Student: The target is thioredoxin: MMAPITGTANIDKVLTEGDVILGFSAPWCGYCRRLRPMVEKLSGEIETPIYGINVDEDEEIAKRYEVETIPTLIYFHEGKPVNRIIGYGNVGYNDLKSFVEKASQ

The starting nanobody, numbered sequentially along its chain, is: EVQLVESGGGLVQPGRSLTLSCAASGFTFSRYVMGWYRQAPGKQRELVAAIHDGDIYYADSVKGRFTISRDNAKNSIYLQMNSLRPEDTALYYCAAMGPHLYLNKYWGQGTQVTVSS

Predicted starting complex, target first:
Amino acid sequence: MMAPITGTANIDKVLTEGDVILGFSAPWCGYCRRLRPMVEKLSGEIETPIYGINVDEDEEIAKRYEVETIPTLIYFHEGKPVNRIIGYGNVGYNDLKSFVEKASQ
Amino acid sequence: EVQLVESGGGLVQPGRSLTLSCAASGFTFSRYVMGWYRQAPGKQRELVAAIHDGDIYYADSVKGRFTISRDNAKNSIYLQMNSLRPEDTALYYCAAMGPHLYLNKYWGQGTQVTVSS
Repeated sequence: MMAPITGTANIDKVLTEGDVILGFSAPWCGYCRRLRPMVEKLSGEIETPIYGINVDEDEEIAKRYEVETIPTLIYFHEGKPVNRIIGYGNVGYNDLKSFVEKASQ
Repeated sequence: EVQLVESGGGLVQPGRSLTLSCAASGFTFSRYVMGWYRQAPGKQRELVAAIHDGDIYYADSVKGRFTISRDNAKNSIYLQMNSLRPEDTALYYCAAMGPHLYLNKYWGQGTQVTVSS
């Protein structure tokens, strides 16, 4: 299950606690709404936690990781981004799986 | 040059209606997510409504009372605000996000809506 997270301190804390995926979205984003069921499915099939960030509430974090479009997921290992996927357009569930598999290698 | 020009704000009594308009120029209007944000004194700017292709979003506080619409031929969006309440008092901004859902926003200057007895 993808849990919402807000605030720089909270986000920094989860980044120190092992591998984590941050999903960047916004309420006005139609593609984000279409991608969500696939992200929820992925969340139930992997051990890596997935947190959702509303970019309207946390613009600084989006800037820090150079998120220019949404939806975007970033896989972090030891606090560092190691893979990302931009989910607008034709992104499917298998693309999300590949994104995670490549990051965990 | 991107321009977003809001109009239609004013002072109204609770329970009354207003229609806000936003005229846009300087970009390919149909490719952008368009929205209305508002900012009350001492508060953060908040998203009120947005329209993205066939998808419409409303904040919970305005659902059932506000309607966003879009006219691509006139490069305009509108916000019909019914059953206005004192807590709807704010500076209302038109915003454009895009293309490709790019996070940079273009902002209008804002139009003031004041709901007071």

Tutor: All structures and outcomes here are computed predictions, not measurements.

Student: What happens with Y102H and L103G in the binder's CDR3?

Tutor: This candidate is predicted to bind more weakly, so the start remains the reference. L103 rests against target V55, V67, E68 and I70, with a backbone hydrogen bond to E68. Glycine, lacking a side chain, keeps no steady contact, H102 only grazes target E68, and the pose shifts.

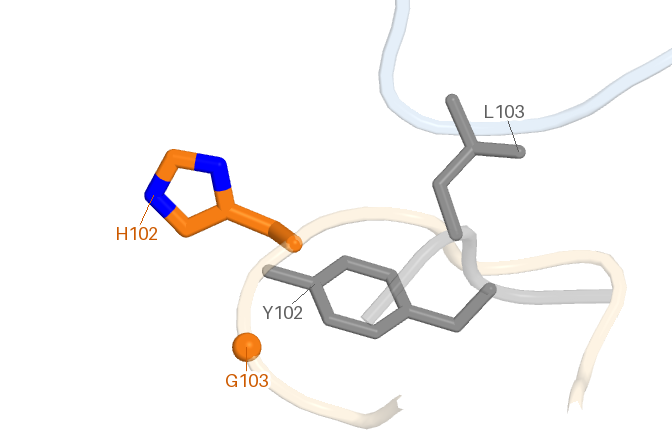
Y102H and L103G, with the old binder laid onto the new pose, old side chains gray and new ones orange. Throughout, dashed lines are the polar contacts of just the one model drawn; the discussion ignores those that don't recur across predictions.

Student: And Y102H with L101P?

Tutor: That is predicted to bind more tightly and becomes the reference. Where L101 only skims the surface, P101 sits against target T69 and Y88 and pairs backbones with I70. Residue 102 moves from target E68 to T69. Proline may steady the loop, though neither change is isolated.

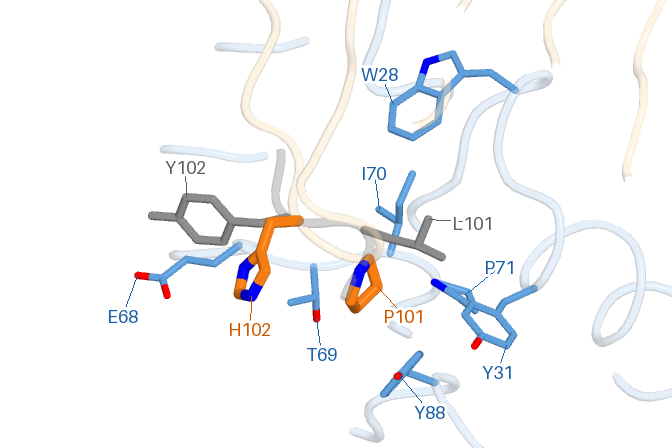
L101P and Y102H, with target residues including T69, I70 and Y88 in blue.

Student: What about G98R and K105Y in CDR3?

Tutor: The calculation favors them, and both carry forward. Y105 trades lysine's salt bridge to target D56 for hydrogen bonds to D56 and W28, and packs against W28, which R98 just brushes. The backbone bond to target I70 passes from P101 to P99.

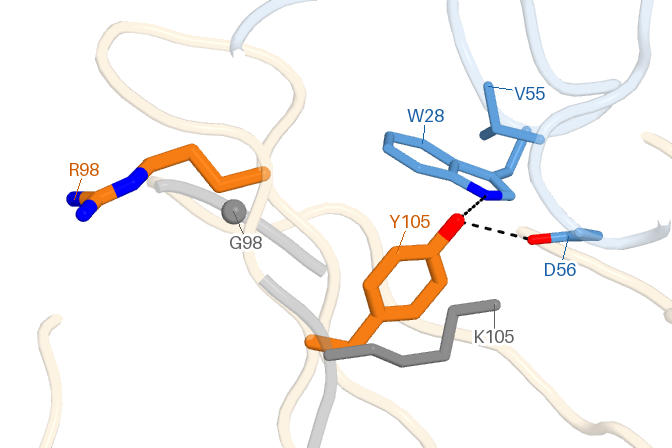
G98R and K105Y with target W28, V55 and D56.

Student: V33T in CDR1, with H102R?

Tutor: They are predicted to be harmless, but no better, so the reference stays. Threonine, similar in shape to valine, still meets target W28. R102 adds a salt bridge to target E68 without an overall gain.

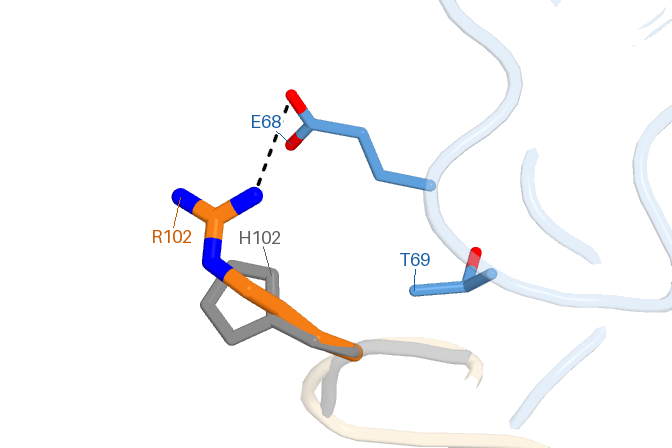
H102R with target E68 and T69.

Student: And V33T with M97D in CDR3?

Tutor: That is strongly disfavored. Both original residues lie against target W28, and this candidate has no reliably modelled pose. Since V33T is tolerated beside H102R, the likely problem is aspartate's charge in a hydrophobic spot.

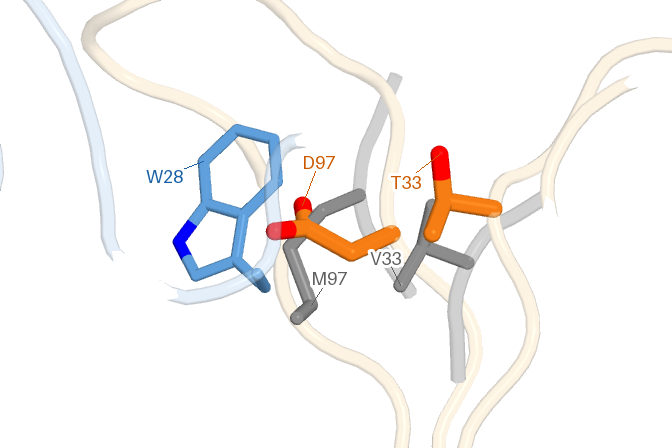
V33T and M97D with target W28.

Student: How do P99R and P101R fare?

Tutor: They are predicted to be harmful. R101 forms a salt bridge with target E68, but R99 leaves target W28 and I70 for Y31, and binder L103 loses its hold on W28, E68 and I70. The charge pair apparently cannot repay that rearrangement.

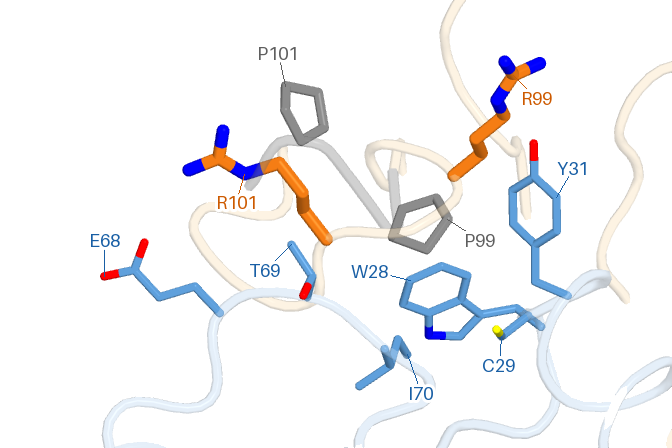
P99R and P101R with target W28, Y31, E68 and I70.

Student: What about R31L in CDR1, with P99V?

Tutor: The pair is predicted to be helpful and joins the reference. V99 keeps the packing on target W28 and I70, adds Y31, and makes a backbone hydrogen bond to T69 instead of I70. Binder residue 31 has no steady contact either way, so valine seems the likelier cause, though it is not tested alone.

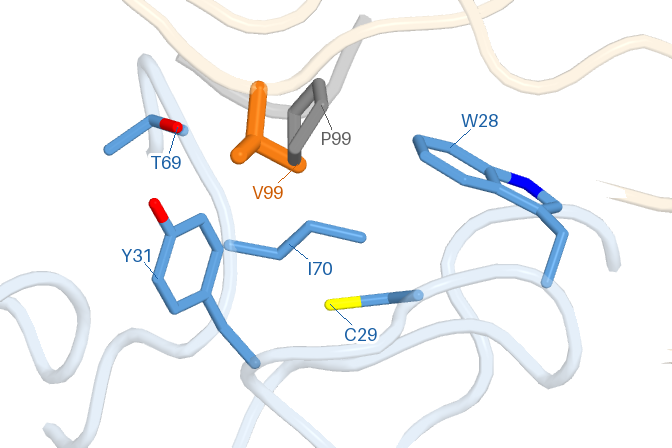
P99V with target W28, Y31, T69 and I70.

Student: Y57F in CDR2, with Y105S?

Tutor: Predicted binding is much weaker. F57 still lies against target P27, but S105 loses tyrosine's contacts with target W28 and D56. Serine is probably too short to reach them.

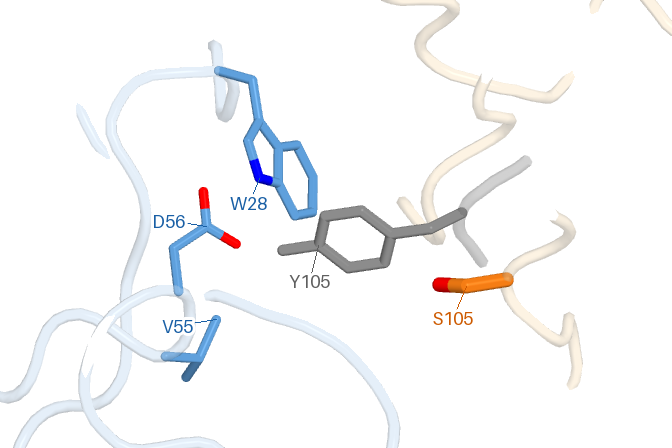
Y105S with target W28, V55 and D56.

Student: And D55F in CDR2, with P101L?

Tutor: The calculation strongly disfavors them. F55 touches target W28 and R33 but cannot keep aspartate's salt bridge to R33. Residue 101 remains marginal, while binder V99 loses its bond to target T69.

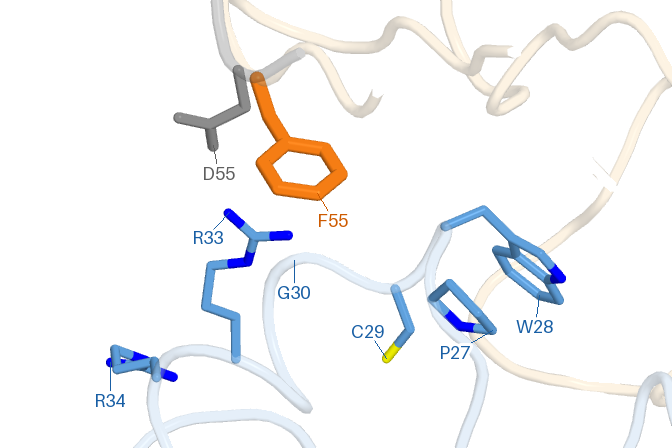
D55F with target W28, R33 and R34.

Student: What do V99I and Y105K do?

Tutor: They are predicted to be very harmful. I99 reaches further, adding target C29 and Y88, and K105 forms a salt bridge with target D56. However, binder residues 103 and 105 both lose target W28, which may outweigh those gains.

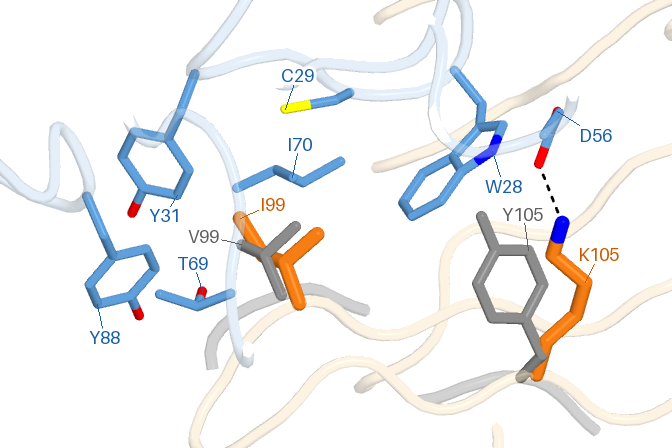
V99I and Y105K with target W28, C29, D56 and Y88.

Student: M97I and H100M, both in CDR3?

Tutor: This candidate is predicted to bind more weakly. I97 still meets target W28, and M100 rests on target T69 and Y88, but histidine's hydrogen bond to Y88 disappears. So does binder D55's salt bridge to target R33.

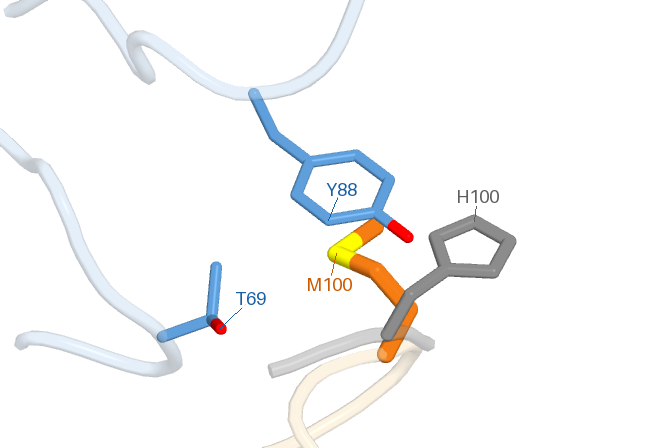
H100M with target T69 and Y88.

Student: How about D55Q with Y105R?

Tutor: That is disfavored. Neutral Q55 gives up the salt bridge to target R33. R105 pairs with target D56 and E59 but leaves W28, again suggesting that charge cannot replace the tyrosine ring.

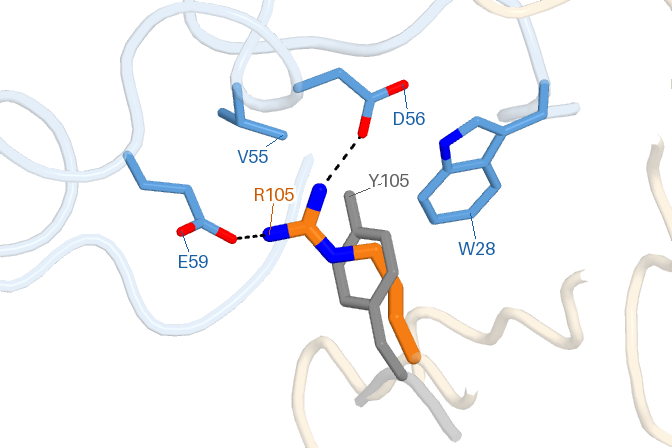
Y105R with target W28, D56 and E59.

Student: And D55S with P101L?

Tutor: It is predicted to bind far more weakly. The salt bridge to target R33 becomes a hydrogen bond, and L101 only grazes target E68 and T69. Lost charge, lost proline rigidity or both could be responsible.

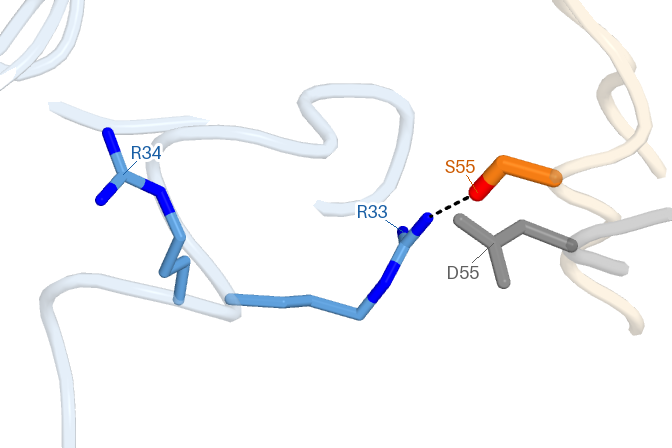
D55S with target R33 and R34.

Student: What happens with M97P and H100P?

Tutor: They are strongly disfavored. P97 still touches target W28, and P100 meets target Y31 and Y88, but without the hydrogen bond to Y88. Binder V99 and Y105 also lose bonds to target T69 and W28 respectively, suggesting a distorted loop.

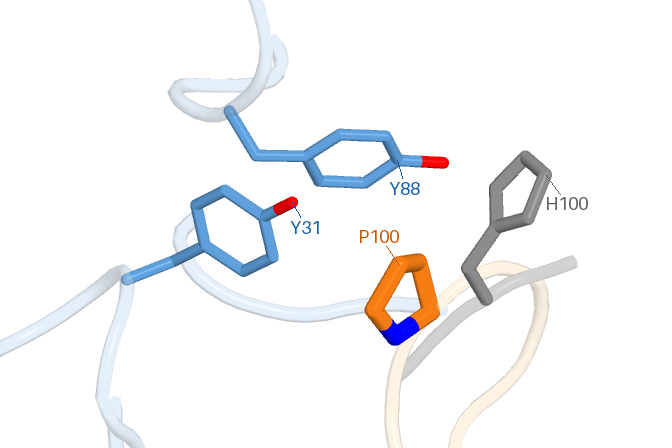
H100P with target Y31 and Y88.

Student: What do V33T and H102R do on the present reference?

Tutor: Predicted binding is about the same, and neither is kept. T33 preserves the contact with target W28, while R102, like histidine here, hardly reaches target E68 and T69.

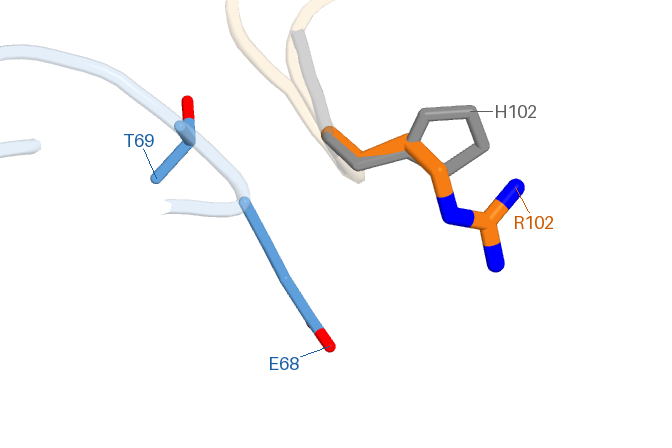
H102R with target E68 and T69.

Student: R98Q with Y105K?

Tutor: The pair is predicted to be harmful. Residue 98 only brushes target W28 either way. K105 makes its salt bridge to target D56 but loses W28, the likelier cost.

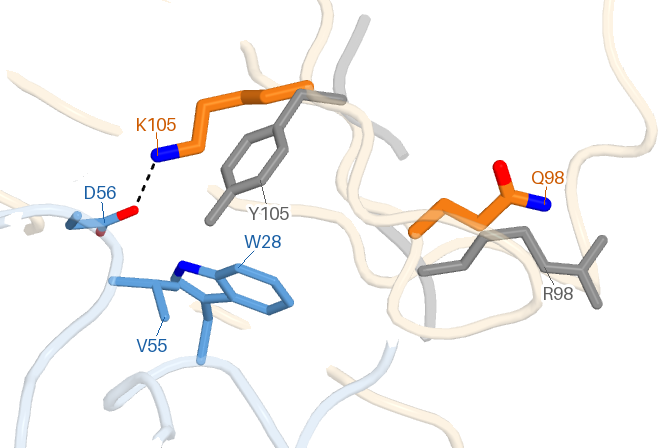
R98Q and Y105K with target W28, V55 and D56.

Student: And V33W with H100L?

Tutor: The calculation disfavors them. Both keep their packing partners, target W28 and Y88 respectively, but leucine's side chain cannot hydrogen-bond to Y88. Tryptophan's bulk may also contribute.

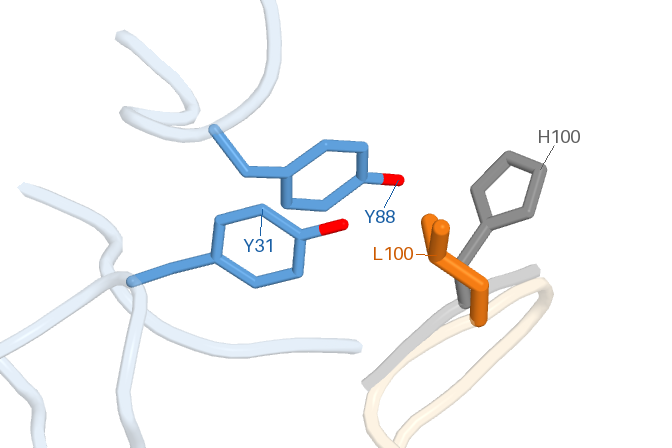
H100L with target Y31 and Y88.

Student: How do M97F and R98L fare?

Tutor: They are predicted to weaken binding greatly. F97 still meets target W28, L98 has no steady contact, and binder Y37 loses its hydrogen bond to W28 and its packing on target D56. The rigid ring may fit less well than flexible methionine.

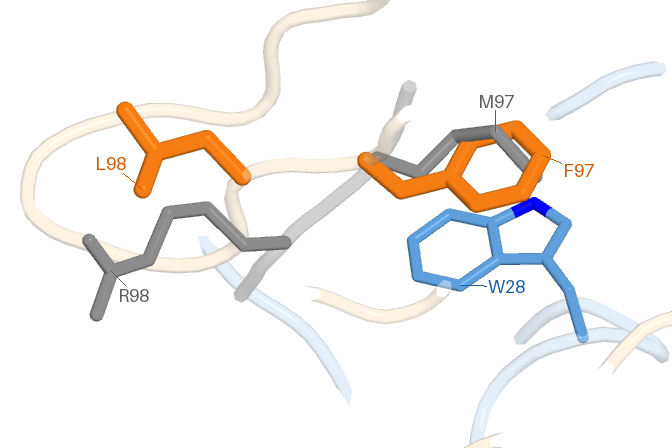
M97F and R98L with target W28.

Student: What about V33F with P101I?

Tutor: That is predicted to be very harmful. F33 still contacts target W28 and binder Y57 joins it, but binder A50 loses its packing there and Y37 its hydrogen bond. I101 scarcely reaches target E68. Crowding or a looser loop could explain the result.

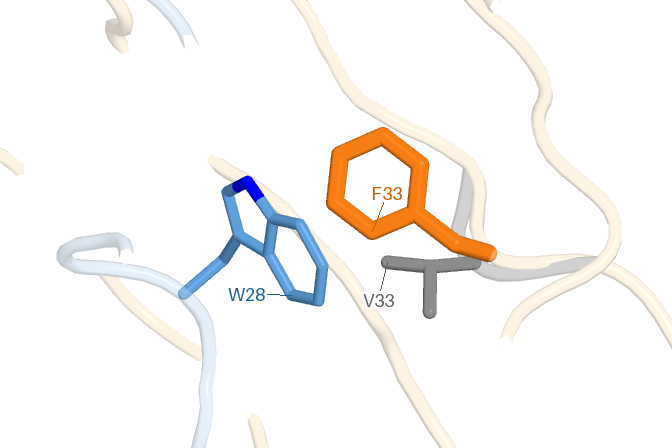
V33F with target W28, the old binder laid onto the new pose.

Student: Which design comes out best?

Tutor: The one carrying R31L, G98R, P99V, L101P, Y102H and K105Y, which is predicted to bind far more tightly than the start, with a confidently modelled interface: EVQLVESGGGLVQPGRSLTLSCAASGFTFSLYVMGWYRQAPGKQRELVAAIHDGDIYYADSVKGRFTISRDNAKNSIYLQMNSLRPEDTALYYCAAMRVHPHLNYYWGQGTQVTVSS

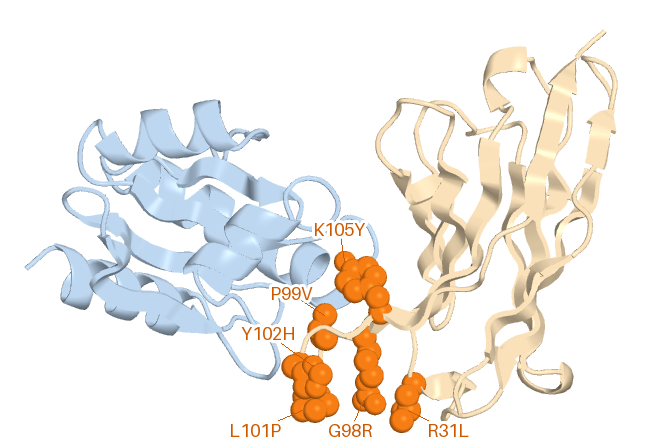
The final complex, with the target pale blue, the binder pale orange and side chains that differ from the start as orange spheres.

Student: So what does this target want from a binder?

Tutor: The predictions favor a snug, mostly hydrophobic enclosure for target W28, built from binder V33, L47, A50, M97, V99, L103 and Y105. Binder tyrosines 37 and 105 each hydrogen-bond to both target W28 and D56. Around that core, the favored design has a backbone bond from L103 to target E68, an acidic residue at 55 facing target R33, and a hydrogen-bonding histidine at 100 against target Y88. Proline at 101 makes little contact and may instead shape the loop.

Threonine at binder position 33 and arginine at 102 are tolerated. The calculation disfavors candidates with large aromatics at 33, glycine at 103, or the replacements tried for D55, M97, H100, P101 and Y105, although paired changes leave individual blame uncertain. Above all, the predictions argue against trading packing on target W28 for extra salt bridges.